The surface this binder covers is a mixed one. Greasy side chains, several of them aromatic, lie on helices of the target, and charged and polar groups sit close beside them. The target is a helix-turn-helix domain protein from Clostridium; domains of this family commonly bind DNA. The binder is a minibinder of 91 residues. Structures and outcomes alike were computed, by comparing modelled interfaces, and nothing was measured.

Target sequence: MNKTATFIEVFETIETGSSAVYEDLPENTFAEKIFKLRMLHGLTQRQFAARCGIGYSSVCKYELGYTPSSYNLEKIIDALNLDINYFD

Starting binder sequence: SISLKELIEMLKGITAPGPFHVSLAERLLDIRETMRKSRKEAEKEIRSLKEDIERLIKENPEHKKEFERLYKKLERFEKGGEDFIEEIESQ

A model of the two together, with the target as the first chain:
């Protein structure tokens, strides 16, 4: 319930066009981490893909729980200046 | 037009873990915008989304009905793209 309500709150923020602080989004899984990073940078899925140099469909799939390749993980880490162990 | 509120209603009742609702809504909005520019490209994205939904049905059988409703709406959209675009006018 709390995790579902949090994502619904973000969805409503997108609908109204207002910005919100996304720091409270969960980040227990890879999908959650990617989504939170994208929202904190204020990027659409296409913009995030372009920013990281990875495929649009890859971002969409990652946010649905697909496992990333090592190659794409390294690209995300480098593009966003993350610690090498960020996704461990 | 398909508003974010309508997307929430299409996805309402699905409790899959992760950022599911927002990610699917954004992907559907992207398909809508792609349809305005290239029906062929939007159809490719719809097919890809249908494949992902088939996976979600297998992984979330308790929500099979809700995912099947979304799948069927995508099939109608794929076959009758003008209807989907006509709903773009929010009112």
């Amino acid at each position: 319930m709390n995790k579902t309500a949090t994502f619904i709150e973000v969805f409503e923020t997108i609908e109204t066009g207002s910005s919100a602080v996304y720091e409270d989004l969960p980040e227990n899984t890879f999908a959650e981490k990617i989504f939170k990073l994208r929202m904190l940078h204020g990027l659409t899925q296409r913009q995030f893909a372009a920013r990281c140099g990875i495929g649009y469909s890859s971002v969409c799939k990652y946010e649905l729980g697909y496992t990333p390749s090592s190659y794409n993980l390294e690209k995300i880490i480098d593009a966003l200046n993350l610690d090498i162990n960020y996704f461990d | 037009s398909i508003s974010l509120k309508e997307l929430i209603e299409m996805l309402k009742g699905i409790t899959a873990p992760g950022p599911f609702h927002v990610s699917l809504a954004e992907r559907l909005l992207d398909i809508r915008e792609t349809m305005r520019k290239s029906r062929k490209e939007a159809e490719k994205e719809i097919r890809s989304l249908k494949e992902d939904i088939e996976r979600l049905i297998k992984e979330n059988p308790e929500h099979k009905k809700e995912f099947e409703r979304l799948y069927k709406k995508l099939e109608r959209f794929e076959k009758g793209g003008e209807d989907f675009i006509e709903e773009i006018e929010s009112q």

In the starting model, the binder's first helix placed Leu4 and Ile8 against the target's Phe11. Its second helix ran across the middle of the site: Pro19 and Val22 met greasy residues including Phe35, Phe20 met Leu64, and Glu26 and Asp30 formed salt bridges with the target's Arg38 and Arg46. The third helix added Glu45, paired with Arg46, Asp52, paired with Lys61, and Arg55, resting on Tyr66. Each mutant below was compared with the parent sequence, meaning the best design up to that point.

## Mutant 1: position 23

The first mutation was p.Ser23Tyr, on the binder's second helix. In the parent sequence, Ser23 made a hydrogen bond to the target's Glu63.

Following p.Ser23Tyr, this binder was predicted to bind the target much more weakly. The parent sequence stayed as it was. The model gave no trustworthy placement for the mutant, so no new contacts could be read. Tyrosine is far bulkier than serine, and lack of room is a plausible reason.

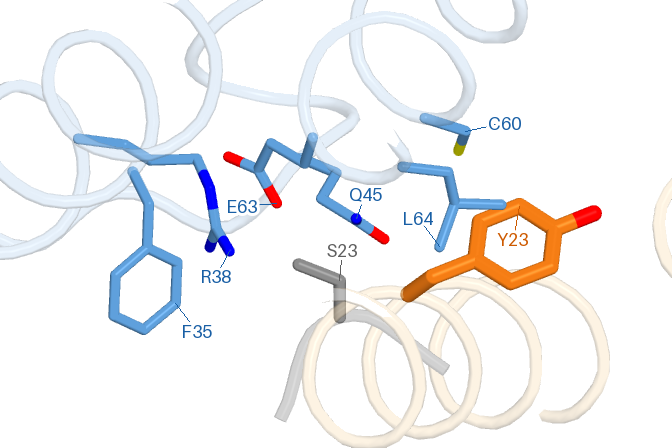
Close-up of p.Ser23Tyr laid onto the earlier design's pose, with the old side chain in gray, the new one in orange and target residues, including Glu63, Phe35 and Leu64, in blue. Throughout, dashed lines are the polar contacts of just the one model drawn; some don't hold up in repeat predictions, and the text doesn't count them.

## Mutant 2: positions 4, 8 and 22

This mutant combined p.Leu4Arg, p.Ile8Leu and p.Val22Phe. All three old side chains touched the target's Phe11, and Val22 also reached Phe35.

The modeled complex suggested that the three mutations, versus the parent sequence, left binding to the target about unchanged. They were not carried forward. Arg4 lay against Phe11 and Glu15, Leu8 against Phe7 and Phe11, and Phe22 against Phe11, Ile14 and Phe35. Meanwhile Pro19 lost its contacts with Phe7, Ala31 and Glu63. The new greasy contacts may simply have offset those losses.

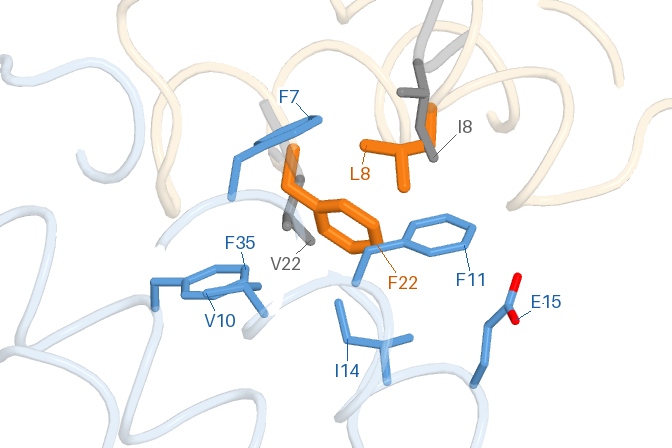
Close-up of p.Val22Phe and p.Ile8Leu beside the target's Phe7, Phe11, Ile14 and Phe35.

## Mutant 3: positions 4, 5 and 8

Here p.Leu4Arg returned with p.Lys5Asn and p.Ile8Trp. Leu4 and Ile8 touched the target's Phe11, while Lys5 only grazed Glu15.

Here was the predicted call for the trio: binding was roughly flat, and the parent sequence was kept. The binder shifted on the surface. Trp8 covered the target's Phe7 and Ile8, Arg4 met Phe11 and Glu15, and Asn5 made slight contact with Phe11. Arg55 gained a hydrogen bond to the backbone of Leu64, but Pro19 again lost contacts with Phe7, Ala31 and Glu63. As before, gains and losses may have balanced.

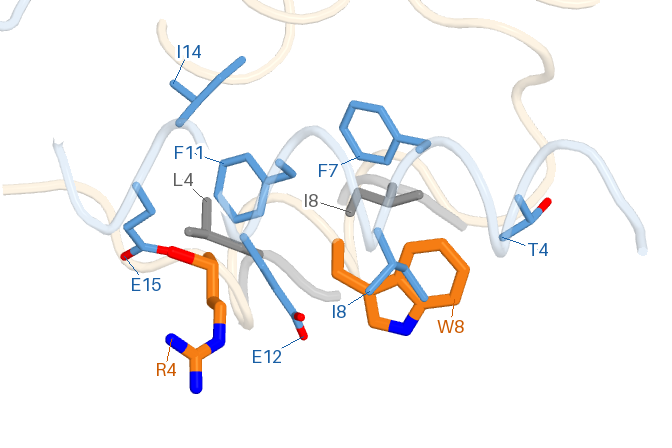
Close-up of p.Leu4Arg and p.Ile8Trp beside the target's Phe7, Ile8, Phe11 and Glu15.

## Mutant 4: positions 5, 26 and 45

This mutant carried p.Lys5Asn, p.Glu26Met and p.Glu45Met. Glu26 held a salt bridge with the target's Arg38, and Glu45 held one with Arg46. Lys5 was a minor neighbor of Glu15.

With all three mutations applied to the binder, binding was predicted to go down by a large margin, so none was kept. The model could not place the complex reliably. Methionine has no charge to offer either arginine, which probably hurt, though the trio does not show which change mattered most.

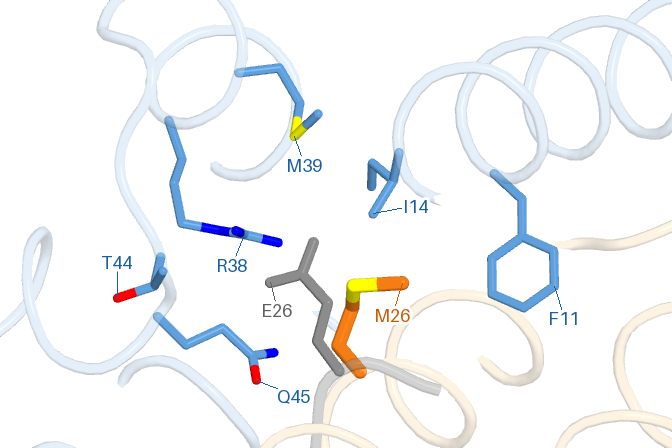
Close-up of p.Glu26Met laid onto the earlier design's pose, beside the target's Arg38, Met39 and Gln45.

## Mutant 5: positions 7, 52 and 55

The mutations were p.Leu7Lys, p.Asp52Gly and p.Arg55Lys. Leu7 had no lasting contact with the target. Asp52 formed a salt bridge with Lys61, hydrogen-bonded to Tyr66 and touched Leu64, while Arg55 lay against Tyr66.

The three together vs. the parent sequence: far weaker, by prediction. The parent sequence was retained. Again no dependable pose emerged. Glycine has no side chain with which to replace the contacts of Asp52, a likely contributor, but the three effects cannot be separated.

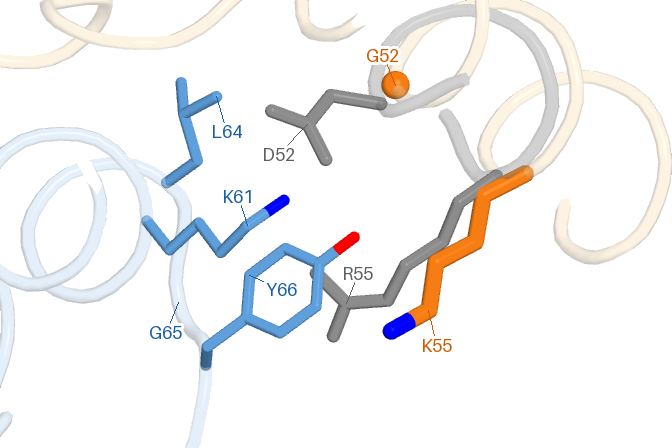
Close-up of p.Asp52Gly and p.Arg55Lys laid onto the earlier design's pose, beside the target's Lys61, Leu64 and Tyr66.

## Mutant 6: position 26

The single mutation p.Glu26Tyr replaced the residue that paired with the target's Arg38.

Following p.Glu26Tyr, this binder was predicted to bind the target much more weakly, and the mutation was dropped. The model was unsure where the binder sat, so the tyrosine's contacts remain unknown. Tyrosine is neutral at ordinary pH and cannot replace glutamate's salt bridge, which is the likeliest reason.

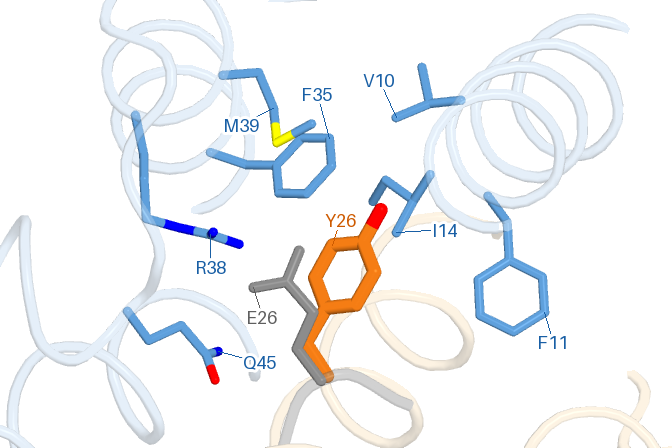
Close-up of p.Glu26Tyr laid onto the earlier design's pose, beside the target's Arg38, Phe35 and Met39.

## Mutant 7: position 27

Next came p.Arg27Phe. In the parent sequence, Arg27 rested on the target's Cys60, with its positive charge near that of Lys61.

The modeled complex suggested that p.Arg27Phe, versus the parent sequence, greatly loosened binding to the target. Arg27 therefore stayed. No reliable new contacts could be described. Removing a charge next to Lys61 might have looked harmless, but a greasy ring may suit this partly polar neighborhood poorly.

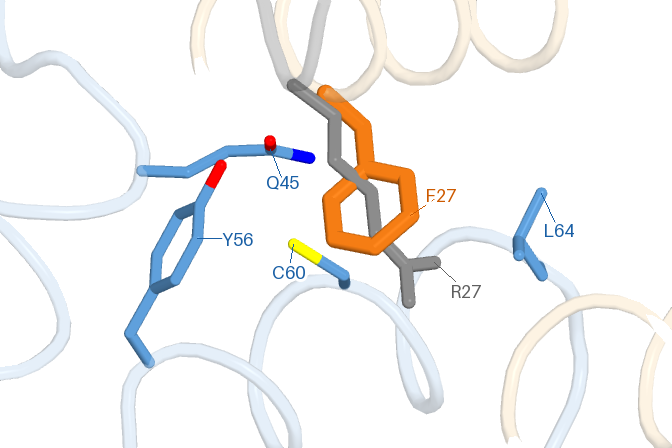
Close-up of p.Arg27Phe beside the target's Gln45, Tyr56, Cys60 and Leu64.

## Mutant 8: position 34

The mutation was p.Thr34Gln, toward the edge of the contact area. Thr34 made only slight contact with the target's Arg46.

Here was the predicted call for p.Thr34Gln: binding was up. The mutation was carried forward, so the parent sequence now contained Gln34. The new side chain had the same slight contact with Arg46. Glutamine is longer and still polar, but the contacts listed do not explain the gain.

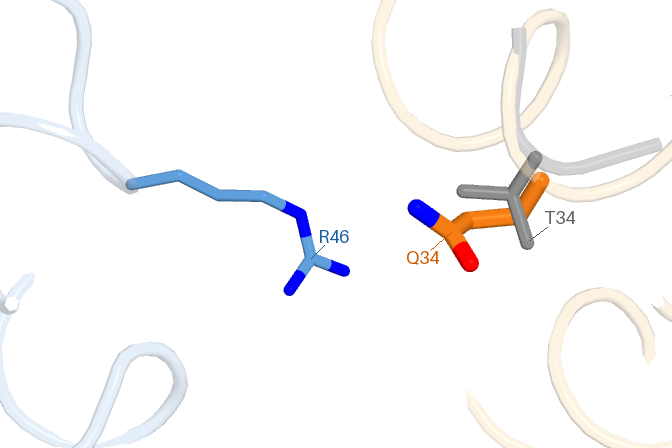
Close-up of p.Thr34Gln beside the target's Arg46.

## Mutant 9: position 12

On the first helix, p.Lys12Glu reversed a charge. Lys12 lightly brushed the target's Ile8.

With p.Lys12Glu applied to the binder, binding was predicted to go down, and Lys12 was kept. Glu12 brushed Ile8 just as lightly. The contacts do not account for the loss; the swap from positive to negative charge is the obvious suspect.

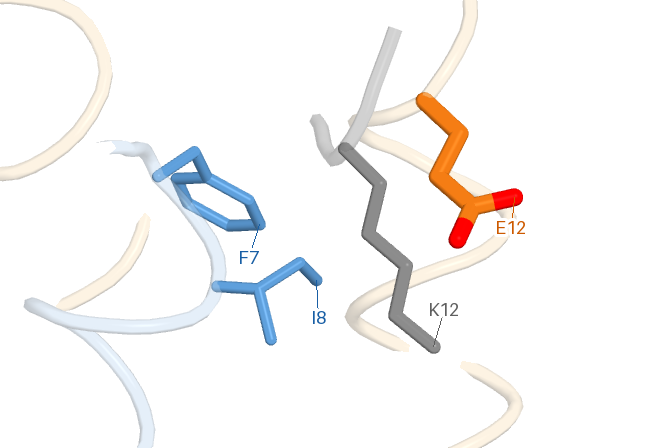
Close-up of p.Lys12Glu beside the target's Phe7 and Ile8.

## Mutant 10: position 27 again

This time the mutation was p.Arg27Gln, which kept a polar side chain but removed the charge. Arg27 was resting on the target's Cys60.

p.Arg27Gln vs. the parent sequence: far weaker, by prediction. Arginine was retained. Gln27 still touched Cys60, so the modelled contacts gave no explanation for so large a drop.

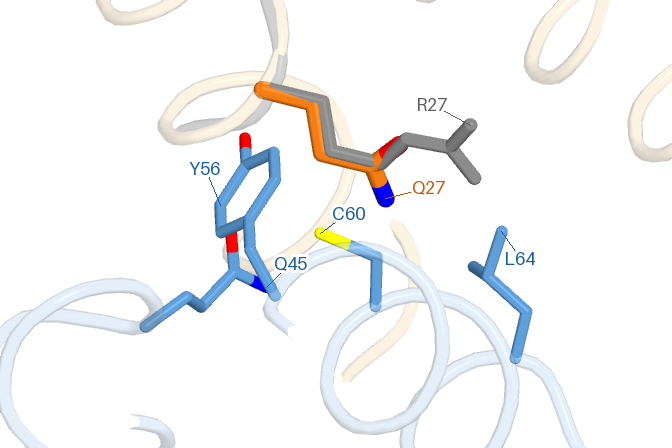
Close-up of p.Arg27Gln beside the target's Gln45, Tyr56, Cys60 and Leu64.

## Mutant 11: position 45

The mutation p.Glu45Arg reversed the charge on the third helix. Glu45 lay against the target's Tyr56 in the current parent sequence, and in the starting model it had also paired with Arg46.

Following p.Glu45Arg, this binder was predicted to bind the target much more weakly, so Glu45 was kept. The binder moved on the surface. Arg45 still touched Tyr56 but now sat near Arg46, and repulsion between the two positive charges is a reasonable explanation.

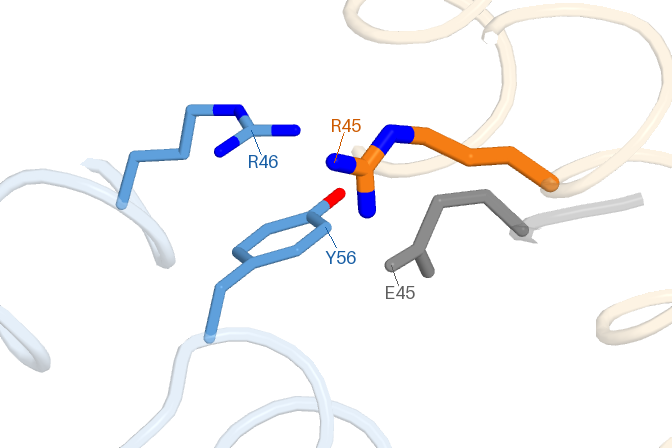
Close-up of p.Glu45Arg beside the target's Arg46 and Tyr56.

## Mutant 12: positions 18, 27 and 48

This mutant joined p.Gly18Pro, p.Arg27Gln and p.Ser48Asp. Gly18 was a marginal neighbor of the target's Glu32, Arg27 rested on Cys60, and Ser48 came slightly into contact with Lys61.

The modeled complex suggested that the three mutations, versus the parent sequence, greatly loosened binding to the target. None was adopted. With no credible pose, the expected attraction between Asp48 and Lys61 could not be checked. p.Arg27Gln had already looked costly alone, but this mutant does not isolate its share.

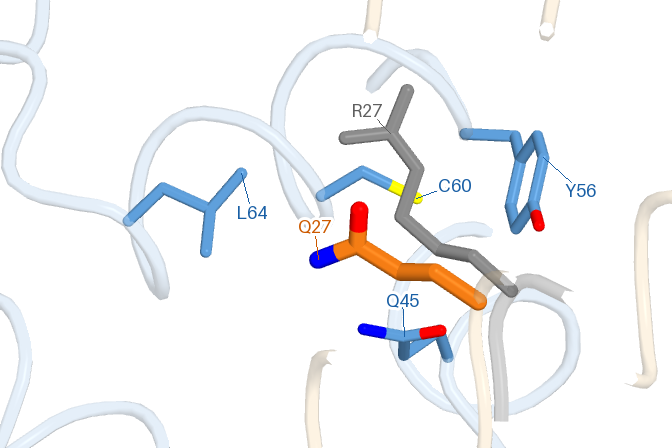
Close-up of p.Arg27Gln laid onto the earlier design's pose, beside the target's Gln45, Tyr56, Cys60 and Leu64.

## Mutant 13: positions 18, 20 and 21

Here p.Gly18Pro was combined with p.Phe20Leu and p.His21Arg. Gly18 was close to Glu32 without much contact, Phe20 covered the target's Leu64, and His21 had no lasting contact.

Here was the predicted call for the trio: binding was up. All three mutations joined Gln34 in the parent sequence. The binder shifted; Pro18 and Arg21 both came to rest on Ile14, while Leu20 kept the contact with Leu64. The added contact with Ile14 may have helped, but credit belongs to the set.

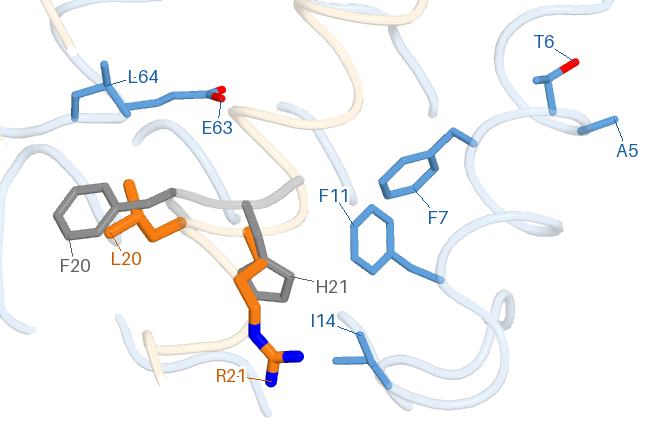
Close-up of p.His21Arg and p.Phe20Leu beside the target's Phe7, Phe11, Ile14 and Leu64.

## Mutant 14: positions 8, 19 and 27

The mutations were p.Ile8Leu, p.Pro19Asn and p.Arg27Gln. Ile8 skimmed the target's Val10, Pro19 lay against Phe35, and Arg27 touched Cys60.

With these three mutations applied to the binder, binding was predicted to stay about flat, and they were not carried forward. The pose shifted. Leu8 met Phe11, Asn19 kept Phe35 and added a hydrogen bond to the backbone of Glu63, and Gln27 stayed on Cys60. Glu45 also gained a hydrogen bond to Tyr56. These extra contacts may have offset any cost of p.Arg27Gln in this new setting.

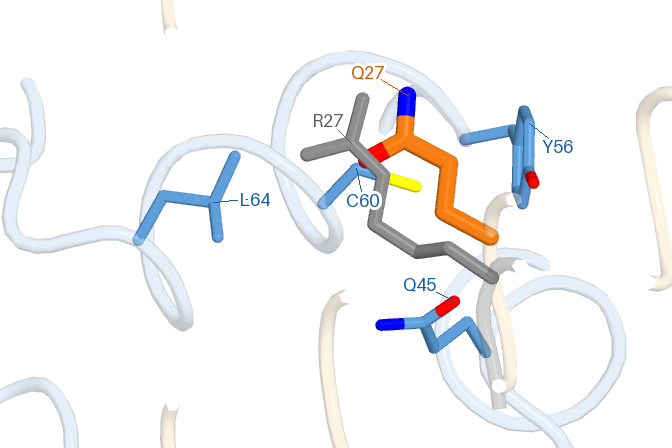
Close-up of p.Arg27Gln beside the target's Gln45, Tyr56, Cys60 and Leu64.

## Mutant 15: positions 21, 26 and 48

This mutant carried p.Arg21Glu, p.Glu26Asn and p.Ser48Gln. Arg21 rested on the target's Ile14, Glu26 touched Phe7 and paired with Arg38, and Ser48 had a glancing contact with Lys61.

The three together vs. the parent sequence: far weaker, by prediction. All were set aside. The new arrangement could not be modelled with confidence. Asparagine is polar but uncharged, so losing the salt bridge to Arg38 probably contributed.

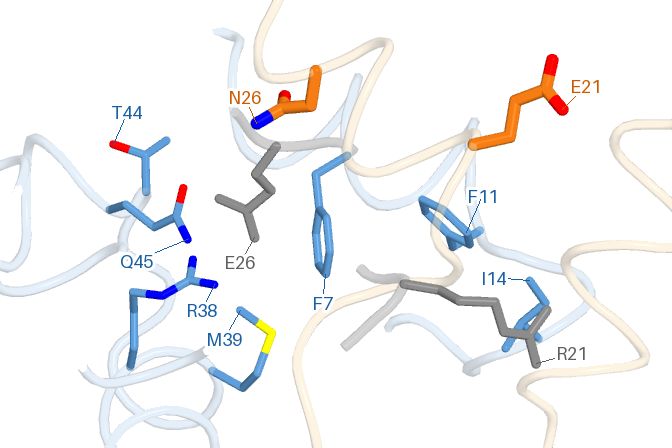
Close-up of p.Glu26Asn and p.Arg21Glu laid onto the earlier design's pose, beside the target's Phe7, Ile14 and Arg38.

## Mutant 16: positions 25, 29 and 56

The mutations were p.Ala25Gly, p.Leu29Ile and p.Leu56Arg. Ala25 touched the target's Phe11, while Leu29 and Leu56 had only marginal contact with Phe7 and Leu64.

Following these mutations, this binder was predicted to bind the target much more weakly, and the parent sequence was unchanged. No pose was clear enough to interpret. Putting a charge in place of greasy Leu56 is one possible cause, but the effects remain entangled.

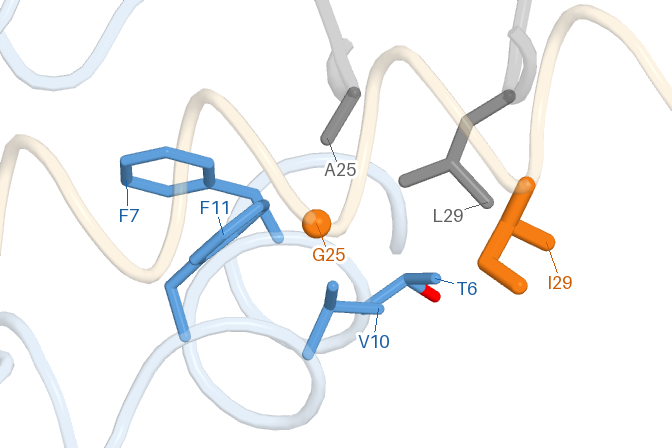
Close-up of p.Leu29Ile and p.Ala25Gly laid onto the earlier design's pose, beside the target's Phe7, Val10 and Phe11.

## Mutant 17: positions 18, 30 and 55

This mutant combined p.Pro18Trp, p.Asp30Tyr and p.Arg55Tyr. Pro18 touched the target's Ile14. Asp30 paired with Arg46 and hydrogen-bonded to Tyr56, and Arg55 lay against Tyr66.

The modeled complex suggested that the three mutations, versus the parent sequence, loosened binding to the target. They were rejected. Trp18 spread over Phe11, Glu12, Glu15, Leu25 and Phe35, and Tyr55 touched Gly65 and Tyr66 and hydrogen-bonded to the backbone of Gly65. Arg21 gained a salt bridge with Glu15, and Ala25 a contact with Phe7. Tyr30, however, kept only contact with Arg46. Losing the charged pairing of Asp30 may have outweighed the wider coverage.

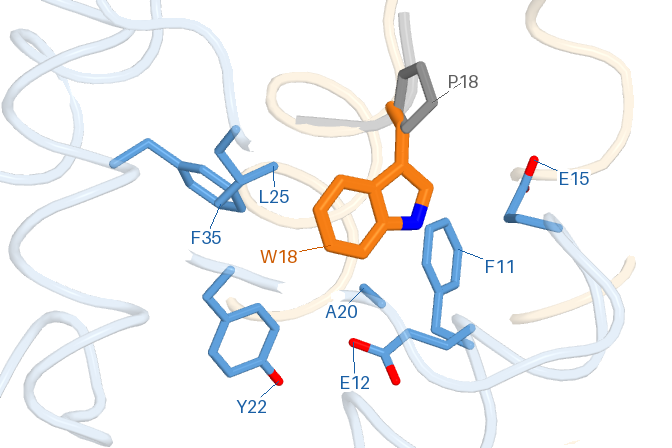
Close-up of p.Pro18Trp beside the target's Phe11, Glu12, Glu15 and Phe35.

## The best design

The best design was the parent sequence of that last comparison. It carried p.Gly18Pro, p.Phe20Leu, p.His21Arg and p.Thr34Gln, and was predicted to bind far more strongly than the starting binder.

Final binder sequence: SISLKELIEMLKGITAPPPLRVSLAERLLDIREQMRKSRKEAEKEIRSLKEDIERLIKENPEHKKEFERLYKKLERFEKGGEDFIEEIESQ

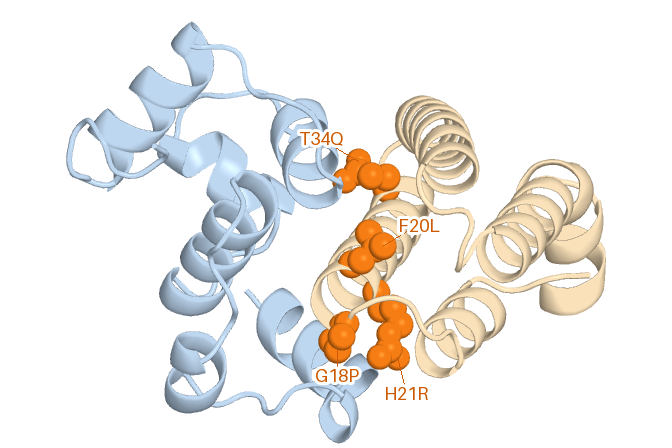
The whole final complex, with the target in pale blue, the binder in pale orange and the side chains that differ from the start as orange spheres.

## What this target wants from a binder

The predictions favored acidic side chains opposite the target's arginines. Glu26, facing Arg38, was the clearest case: tyrosine alone was very costly, and methionine and asparagine failed within combinations. Glu45, near Arg46 and Tyr56, did not tolerate arginine. Asp30 and Asp52 made similar charged contacts with Arg46 and Lys61, but were changed only in company, so their individual importance is less certain.

At position 23, facing Glu63, they favored small, polar serine over bulky tyrosine. At position 12 they favored lysine over glutamate, and in the final model Lys12 hydrogen-bonded to the backbone of Val10.

The greasy patch around Phe7, Phe11, Ile14 and Phe35 wanted hydrophobic cover, yet was forgiving about its shape. Leucine or tryptophan at position 8, and phenylalanine at 22, appeared in combinations that broke even. Pro18, Leu20 and Arg21 improved the prediction as a set; larger Trp18 came with a loss, though alongside two other changes.

Two positions call for caution. Arg27 is the safer choice, since phenylalanine and glutamine each looked very costly alone, but glutamine broke even in one later combination. Gln34 helped by itself for reasons the contacts do not reveal. Overall, the predictions favor keeping the acidic contacts, covering the greasy patch, and avoiding lost or reversed charge beside Arg38 and Arg46.